# Editing a minibinder against isopentenyl-diphosphate delta-isomerase

The target is isopentenyl-diphosphate delta-isomerase.

Target sequence: MNQPEVILVTEFDEAIGTMEKMEAHRRGLLHRAFSVFILNEAGDILLQQRAMGKYHSPGLWTNACCSHQFPGETTADAAHRRLMEEMGFDCPLEEIFAFTYRTAFDNGLVEHEFDHVLIGTYNGAIHPDSTEVNDYRYMSASQILELMEQEPDRFTSWFHLALPRVLKHLNMSVTSAGM

Starting minibinder: QKTFSELVEKIYDLIDEGKDDEEVLEALLEELREAAKENGFFDVLELEKNSNGKYTLVIYFREKR

This is the structural model for those sequences.
């Protein structure tokens, strides 16, 4: 019986209430969420494969961690908590942008999220929680983009939307030094 | 022959920069729909104008069984 609450928000990310997670998804209400992207020193991106027991997108590949803030929890605190819970590590994180999206699933659930996107660098050991994460790996951006084009149904919907913007942000950070 | 990911990037570039001309966004959305049809992955793609005047992509995402 796991019924955590999420923070309902306006399109300006203003908190307007809370609701049980599954009810928010059944009603398609806009709620606060976050996505964590992790790179190693080679610049490869850490992917996780969602466990088969997840309520949507089981077995699909996605970024290192994504979840919801509890009522009263900051985005930073929630991201650090869930990264440790899901992947068994923590590292410094920086929020780089936020965006709103809506995805409907065949099971009648709707993901409607104000998604805060954070980035970090980590090169140590990874100890995933097998009830949440089936597998993990690092892959280069070019390999990921090629796989997303060739096998799009292996990746979560939000990953298709978020990754291009994350890569653009990273390119701007990398290219600021020297064309 | 733009990829799905390249089209998503272009659409969000325009939205984020405030250069969200409706005709340009709808043209890019149509290219995105064509890319999605070729993959058989996404069912419906639309632009929805939010109360703040910005656009959101709306995707129906089918889970494989």
């Amino acid at each position: 019986m796991n019924q955590p609450e999420v923070i309902l928000v306006t399109e300006f990310d203003e908190a307007i209430g809370t609701m049980e997670k599954m009810e928010a998804h059944r009603r398609g209400l806009l709620h606060r969420a976050f996505s964590v992207f992790i790179l190693n020193e080679a610049g490869d991106i850490l992917l996780q494969q969602r466990a088969m027991g997840k309520y949507h997108s089981p077995g699909l590949w996605t970024n290192a961690c994504c979840s919801h803030q509890f009522p009263g929890e900051t985005t930073a605190d929630a991201a650090h908590r869930r990264l440790m819970e899901e992947m068994g590590f923590d590292c410094p994180l920086e929020e780089i942008f936020a965006f709103t999206y809506r995805t409907a699933f065949d099971n009648g659930l709707v993901e409607h999220e104000f998604d805060h996107v954070l980035i970090g660098t980590y090169n140590g050991a990874i100890h995933p929680d097998s009830t949440e994460v089936n597998d993990y790996r690092y892959m280069s951006a070019s390999q990921i983009l090629e796989l997303m084009e060739q096998e799009p149904d292996r990746f979560t919907s939000w990953f298709h939307l978020a990754l291009p913007r994350v890569l653009k942000h990273l390119n701007m950070s990398v290219t600021s030094a020297g064309m | 022959q733009k990829t799905f990911s390249e089209l998503v990037e272009k659409i969000y570039d325009l939205i984020d920069e405030g250069k969200d001309d409706e005709e340009v966004l709808e043209a890019l959305l149509e290219e995105l729909r064509e890319a999605a049809k070729e993959n058989g992955f996404f069912d419906v793609l639309e632009l929805e104008k939010n109360s703040n005047g910005k656009y959101t992509l709306v995707i129906y995402f089918r889970e494989k069984r």

All structures and binding outcomes here are computed predictions, not measurements.

## 1. Leu57→Asn

I'd call Leu57→Asn a heavy loser for predicted binding. On the binder's second strand, Leu57 only grazes target Tyr101, Arg102 and Leu161, yet with Asn the binder cannot be placed reliably. A polar amide may suit this partly greasy spot poorly, or it may unsettle the binder's own fold. The starting sequence remains the working design.

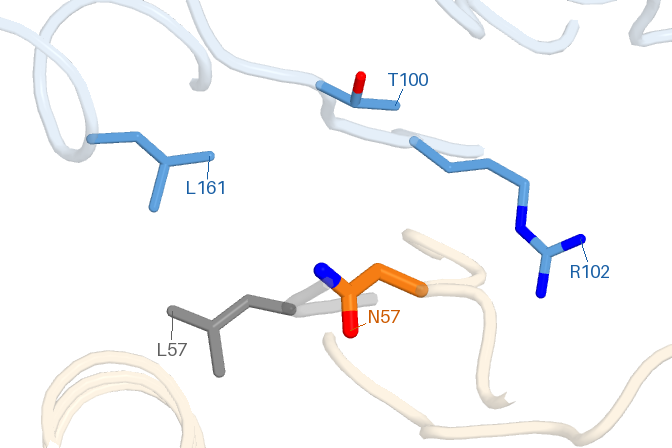
Leu57→Asn overlaid on the earlier pose, with the old side chain gray, the new one orange, and target Thr100, Arg102 and Leu161 blue. Throughout, dashed lines are the polar contacts of just the one model drawn; only those that persist from model to model count as bonds in the text.

## 2. Phe4→Met, Tyr12→Ile, Phe41→Glu, Arg62→Glu

When these edits are modeled together, the complex is greatly destabilized. In the working design, Phe4 and Tyr12 on the first helix rest against target His160 and Arg165, respectively. Loop residue Phe41 covers target Pro152, Asp153 and His160, while binder Arg62 brushes target Asp106.

The variant has no dependable pose and is dropped. Removing aromatic rings and putting negative charges near target aspartates could both hurt, but no single edit can be blamed.

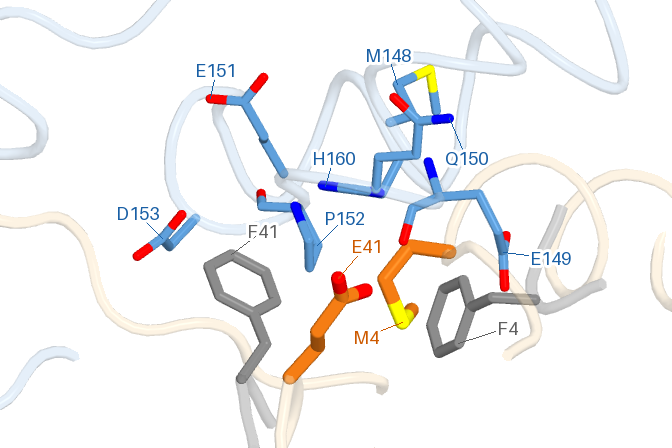
Phe41→Glu and Phe4→Met overlaid on the earlier pose, near target Glu149, Pro152, Asp153 and His160.

## 3. Phe61→Val

One would expect the Phe61→Val variant to bind far more tightly than the working design. On the second strand, Phe61 touches target Leu60, Thr103, Phe105, Thr156 and Ser157. Of these, Val keeps only Thr103 and Phe105, but it retains the backbone hydrogen bond to target Ala104 and adds one to Asp106.

Elsewhere, binder Leu57 gains a backbone bond to target Arg102, and binder Glu6 and Glu9 reach target Val174, although some packing against target His160 and Leu161 is lost. A compact, strand-favoring side chain plausibly lets the binder and target strands pair more closely. This variant becomes the working design.

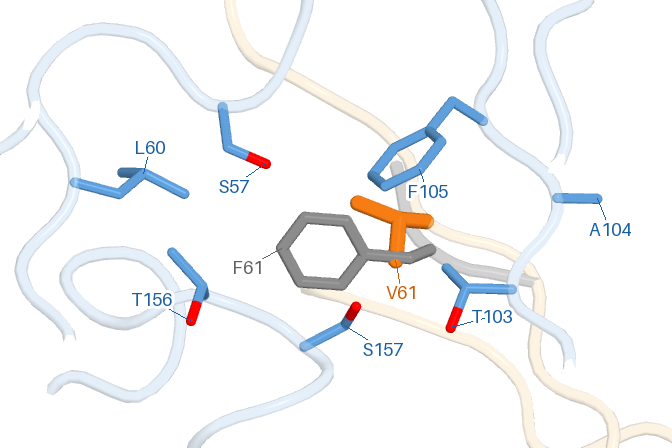
Phe61→Val among target Leu60, Thr103, Ala104, Phe105, Thr156 and Ser157.

## 4. Thr56→Met

With Thr56→Met, predicted binding weakens. This second-strand position already lies against target Thr100 and Tyr101, and Met extends to Arg102. However, binder Asn52 loses its hydrogen bond to target Glu11, and binder Tyr60 leaves target Asp106. Those distant losses may outweigh the local gain. The working design keeps Thr56.

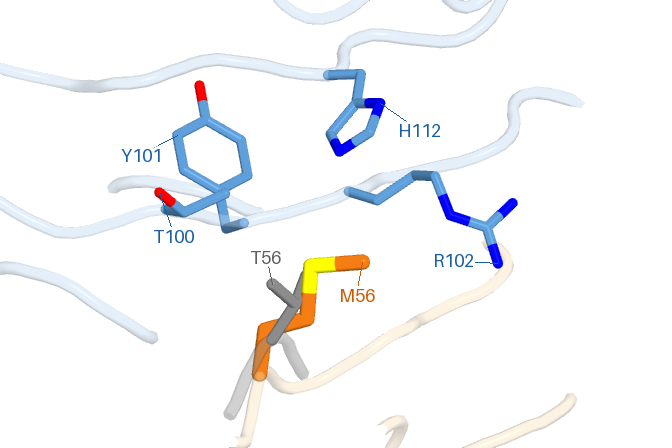
Thr56→Met beside target Thr100, Tyr101, Arg102 and His112.

## 5. Ser5→Gln, Tyr55→Pro, Ile59→Met, Lys64→Leu

Next to the working design, this variant is predicted to bind far worse. Gln5 on the first helix firms up contact with target Leu145, Met148 and Pro164. Met59 keeps its strand pairing while its side chain shifts from target Thr103 to Ser157 and Leu161. Pro55 loses Tyr's faint touch on target Thr100, and loop residue Leu64 trades a salt bridge with target Asp153 for contacts with Asp106 and Asn107.

Hydrogen bonds to target Glu11 and Val174 also disappear. Proline lacks a backbone NH and may distort the second strand, but its effect is not isolated. None of these edits is kept.

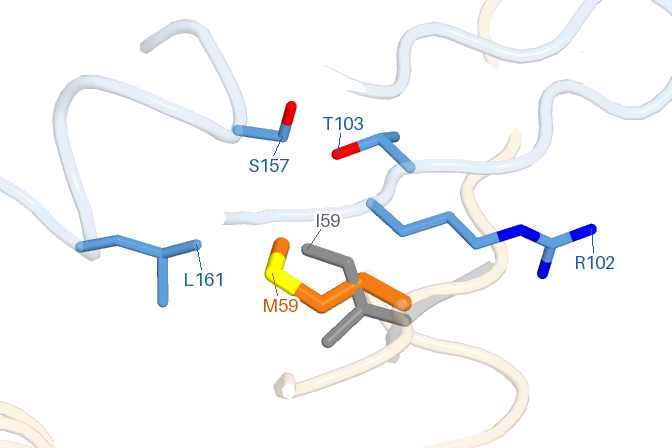
Ile59→Met with target Arg102, Thr103, Ser157 and Leu161.

## 6. Leu57→Met

I'd call Leu57→Met a winner for predicted binding. Met preserves the contact with target Leu161 and the backbone bond to Arg102, and adds a backbone bond to Thr100, while binder Lys64 loses its packing against target Asp153. Unlike Asn, Met keeps the position hydrophobic, and it may help the strand settle against its partner. Met57 joins Val61 in the working design.

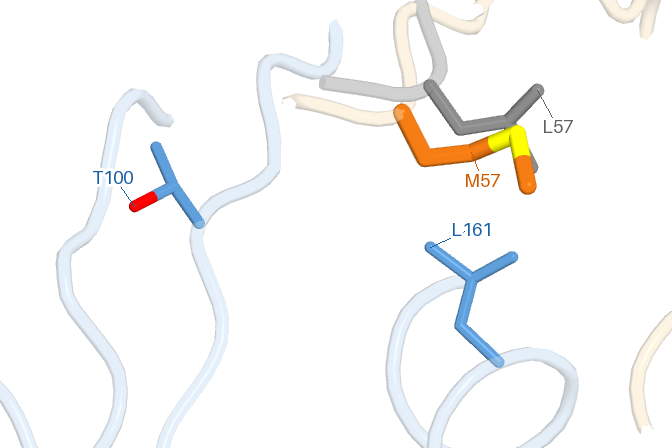
Leu57→Met beside target Thr100 and Leu161.

## 7. Asp13→Glu, Phe41→His, Met57→Gln, Val61→Arg

When this set is modeled, the complex is severely destabilized. In the working design, Asp13 forms a salt bridge with target Lys168, Phe41 touches target Asp153, and Met57 and Val61 hold the second strand against target Leu161, Thr103 and Phe105. No trustworthy pose emerges for the variant, which is discarded. Making those strand positions polar is a plausible cause, echoing Asn57, though the edits cannot be separated.

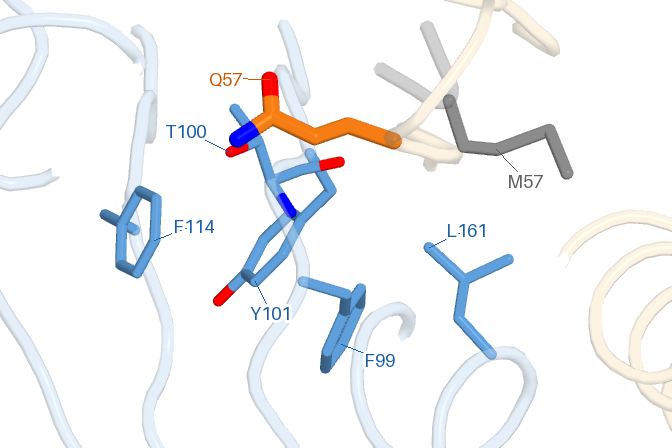
Met57→Gln overlaid on the earlier pose, near target Phe99, Thr100, Tyr101, Phe114 and Leu161.

## 8. Asn52→Thr

One would expect the Asn52→Thr variant to bind more weakly than the working design. From a binder loop, Asn52 hydrogen-bonds to the backbone of target Glu11 and leans on target Phe12. Thr keeps the ring contact but loses the bond, perhaps because its hydroxyl cannot reach as far. Binder Glu63 also loses a backbone bond to target Asp106, and new packing against target Leu161 and Lys168 does not appear to compensate. Asn52 stays.

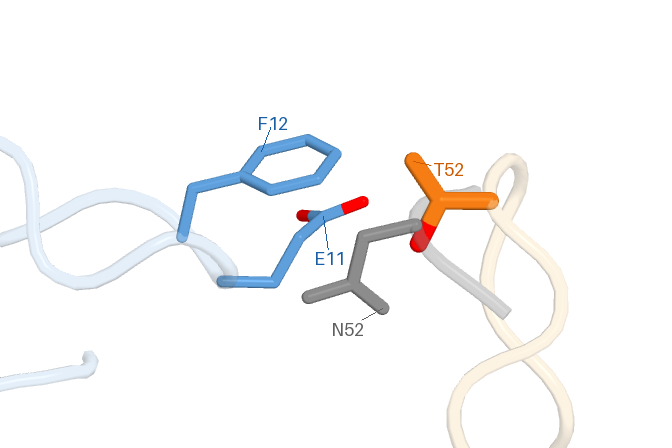
Asn52→Thr beside target Glu11 and Phe12.

## 9. Ser51→Leu

With Ser51→Leu, predicted binding holds about steady. Loop residue Ser51 only skims target Glu11 and Phe12, whereas Leu bonds to Glu11 through its backbone and lies against Phe12. Binder Glu6 also gains a hydrogen bond to target Thr175. The contacts do not explain why these gains bring no benefit, and Ser51 is retained.

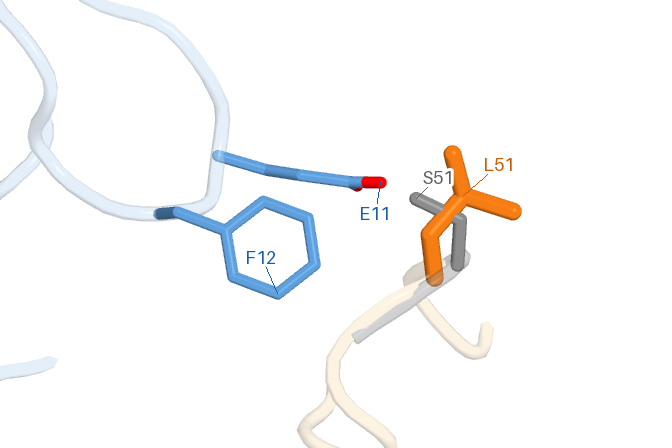
Ser51→Leu beside target Glu11 and Phe12.

## 10. Asn52→Tyr

Next to the working design, the Asn52→Tyr variant is predicted to bind worse. Like Thr, Tyr touches target Phe12 but gives up the hydrogen bond to the Glu11 backbone. Binder Met57 loses its bond to target Thr100, while binder Glu6 gains one to target Thr175. Small and large replacements now share the same local loss, suggesting that the Asn amide matters. The edit is not kept.

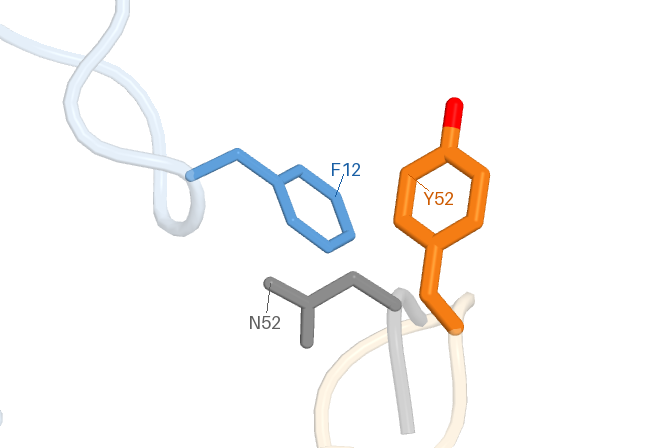
Asn52→Tyr near target Phe12, with the old binder overlaid on the new pose.

## 11. Glu9→Leu, Thr56→Met, Met57→Phe, Ile59→Leu

I'd call this combination a winner for predicted binding. On the first helix, Leu9 gives up Glu's hydrogen bond to target Val174 but nestles among Pro164, Arg165, Lys168 and Val174. The carbon-rich stems of Arg and Lys can offer leucine a nonpolar surface.

On the second strand, Met56 again reaches target Arg102. Phe57 stays against target Leu161 and keeps its backbone bond to Arg102, but loses the one to Thr100, which therefore seems dispensable. Leu59 retains its pairing and exchanges target Ser157 for the more hydrophobic Leu161, which binder Tyr12 now touches too.

Better nonpolar packing may explain the gain, but no edit earns individual credit, and Thr56→Met was unfavorable alone. All four enter the working design.

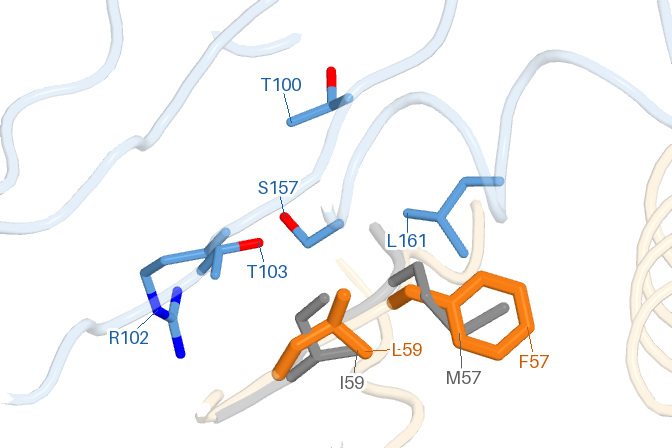
Ile59→Leu and Met57→Phe with target Thr100, Arg102, Thr103, Ser157 and Leu161.

## 12. Tyr12→Trp

When Tyr12→Trp is modeled, the stability of the complex is essentially unaffected. Tyr12 on the first helix lies against target Leu161 and Arg165. Trp keeps Arg165, reaches target Phe99 and hydrogen-bonds to the Leu161 backbone. The larger ring seems to make an even trade, so Tyr12 stays.

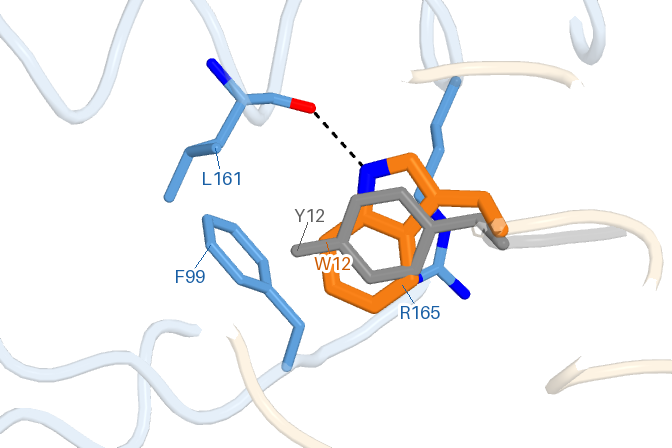
Tyr12→Trp among target Phe99, Leu161 and Arg165.

## 13. Asp16→Gln

One would expect the Asp16→Gln variant to bind more weakly than the working design. Asp16 on the first helix forms a salt bridge with target Arg165, while neutral Gln finds no lasting contact. With no other contact changing, the lost charge pair is the likely cause. Asp16 is retained.

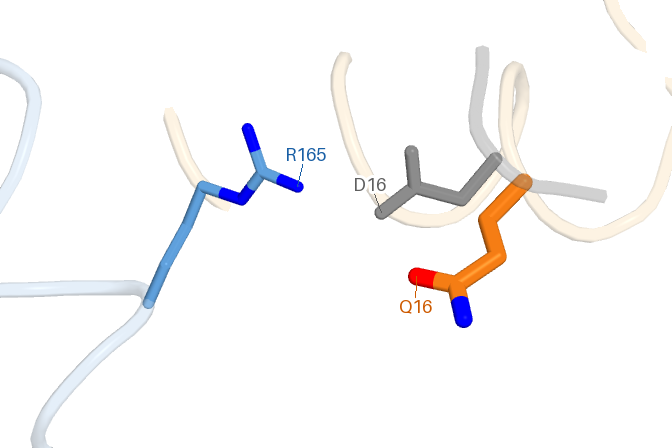
Asp16→Gln beside target Arg165.

## 14. Tyr12→Phe

With Tyr12→Phe, predicted binding is about unchanged. The new ring still meets target Leu161 and Arg165 and adds Phe99. Together with the Trp result, this suggests that an aromatic face is enough here and the hydroxyl contributes little. The working design keeps Tyr12.

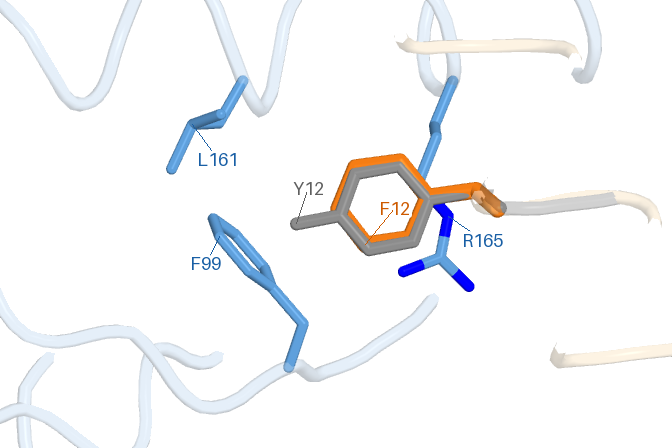
Tyr12→Phe among target Phe99, Leu161 and Arg165.

## 15. Val61→Lys

Next to the working design, the Val61→Lys variant is predicted to bind worse. Lys leaves target Thr103 and Phe105, loses the backbone bond to Ala104, and touches Asp153 instead. Contacts around target His160 reshuffle, and binder Glu63 loses contacts with target Ser57. The long, charged side chain seems to pull this end of the strand out of its pairing. Val61 stays.

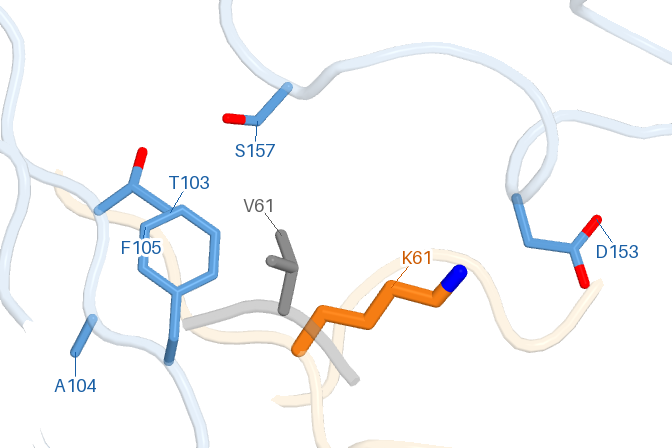
Val61→Lys with target Thr103, Ala104, Phe105, Asp153 and Ser157.

## What the predictions favor

The best design is variant 11, predicted to bind far better than the start, with a confidently modeled interface. It carries Glu9→Leu, Thr56→Met, Leu57→Phe, Ile59→Leu and Phe61→Val.

Final sequence: QKTFSELVLKIYDLIDEGKDDEEVLEALLEELREAAKENGFFDVLELEKNSNGKYMFVLYVREKR

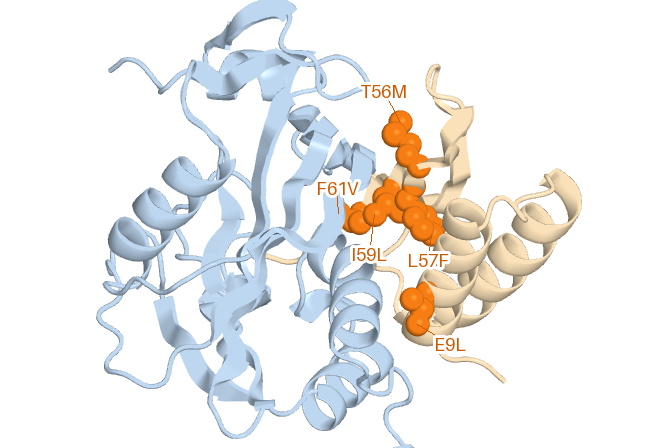
The final complex, with the target pale blue, the binder pale orange and side chains that differ from the start as orange spheres.

The predictions favor a binder strand paired with the backbone of target Arg102 and Ala104. Binder positions 57 and 59 do best with hydrophobic side chains against target Leu161. Position 61 prefers compact Val to Phe or Lys beside target Thr103 and Phe105.

On the binder's first helix, the favored arrangement has an aromatic ring at 12, where Tyr, Phe and Trp are comparable, and an acid at 16 facing target Arg165. Leu9 fits, though it is supported only in combination, and Asp13 pairs with target Lys168 but is never varied alone. In the loop, Asn52 is preferred, probably for its bond to the backbone of target Glu11.

The predictions argue against polar or charged replacements at binder positions 57 and 61, neutralizing Asp16, and exchanging Asn52 for Thr or Tyr. Less certainly, since the evidence comes from combined edits, they also disfavor proline in the pairing strand and stripping the aromatic rings from positions 4, 12 and 41.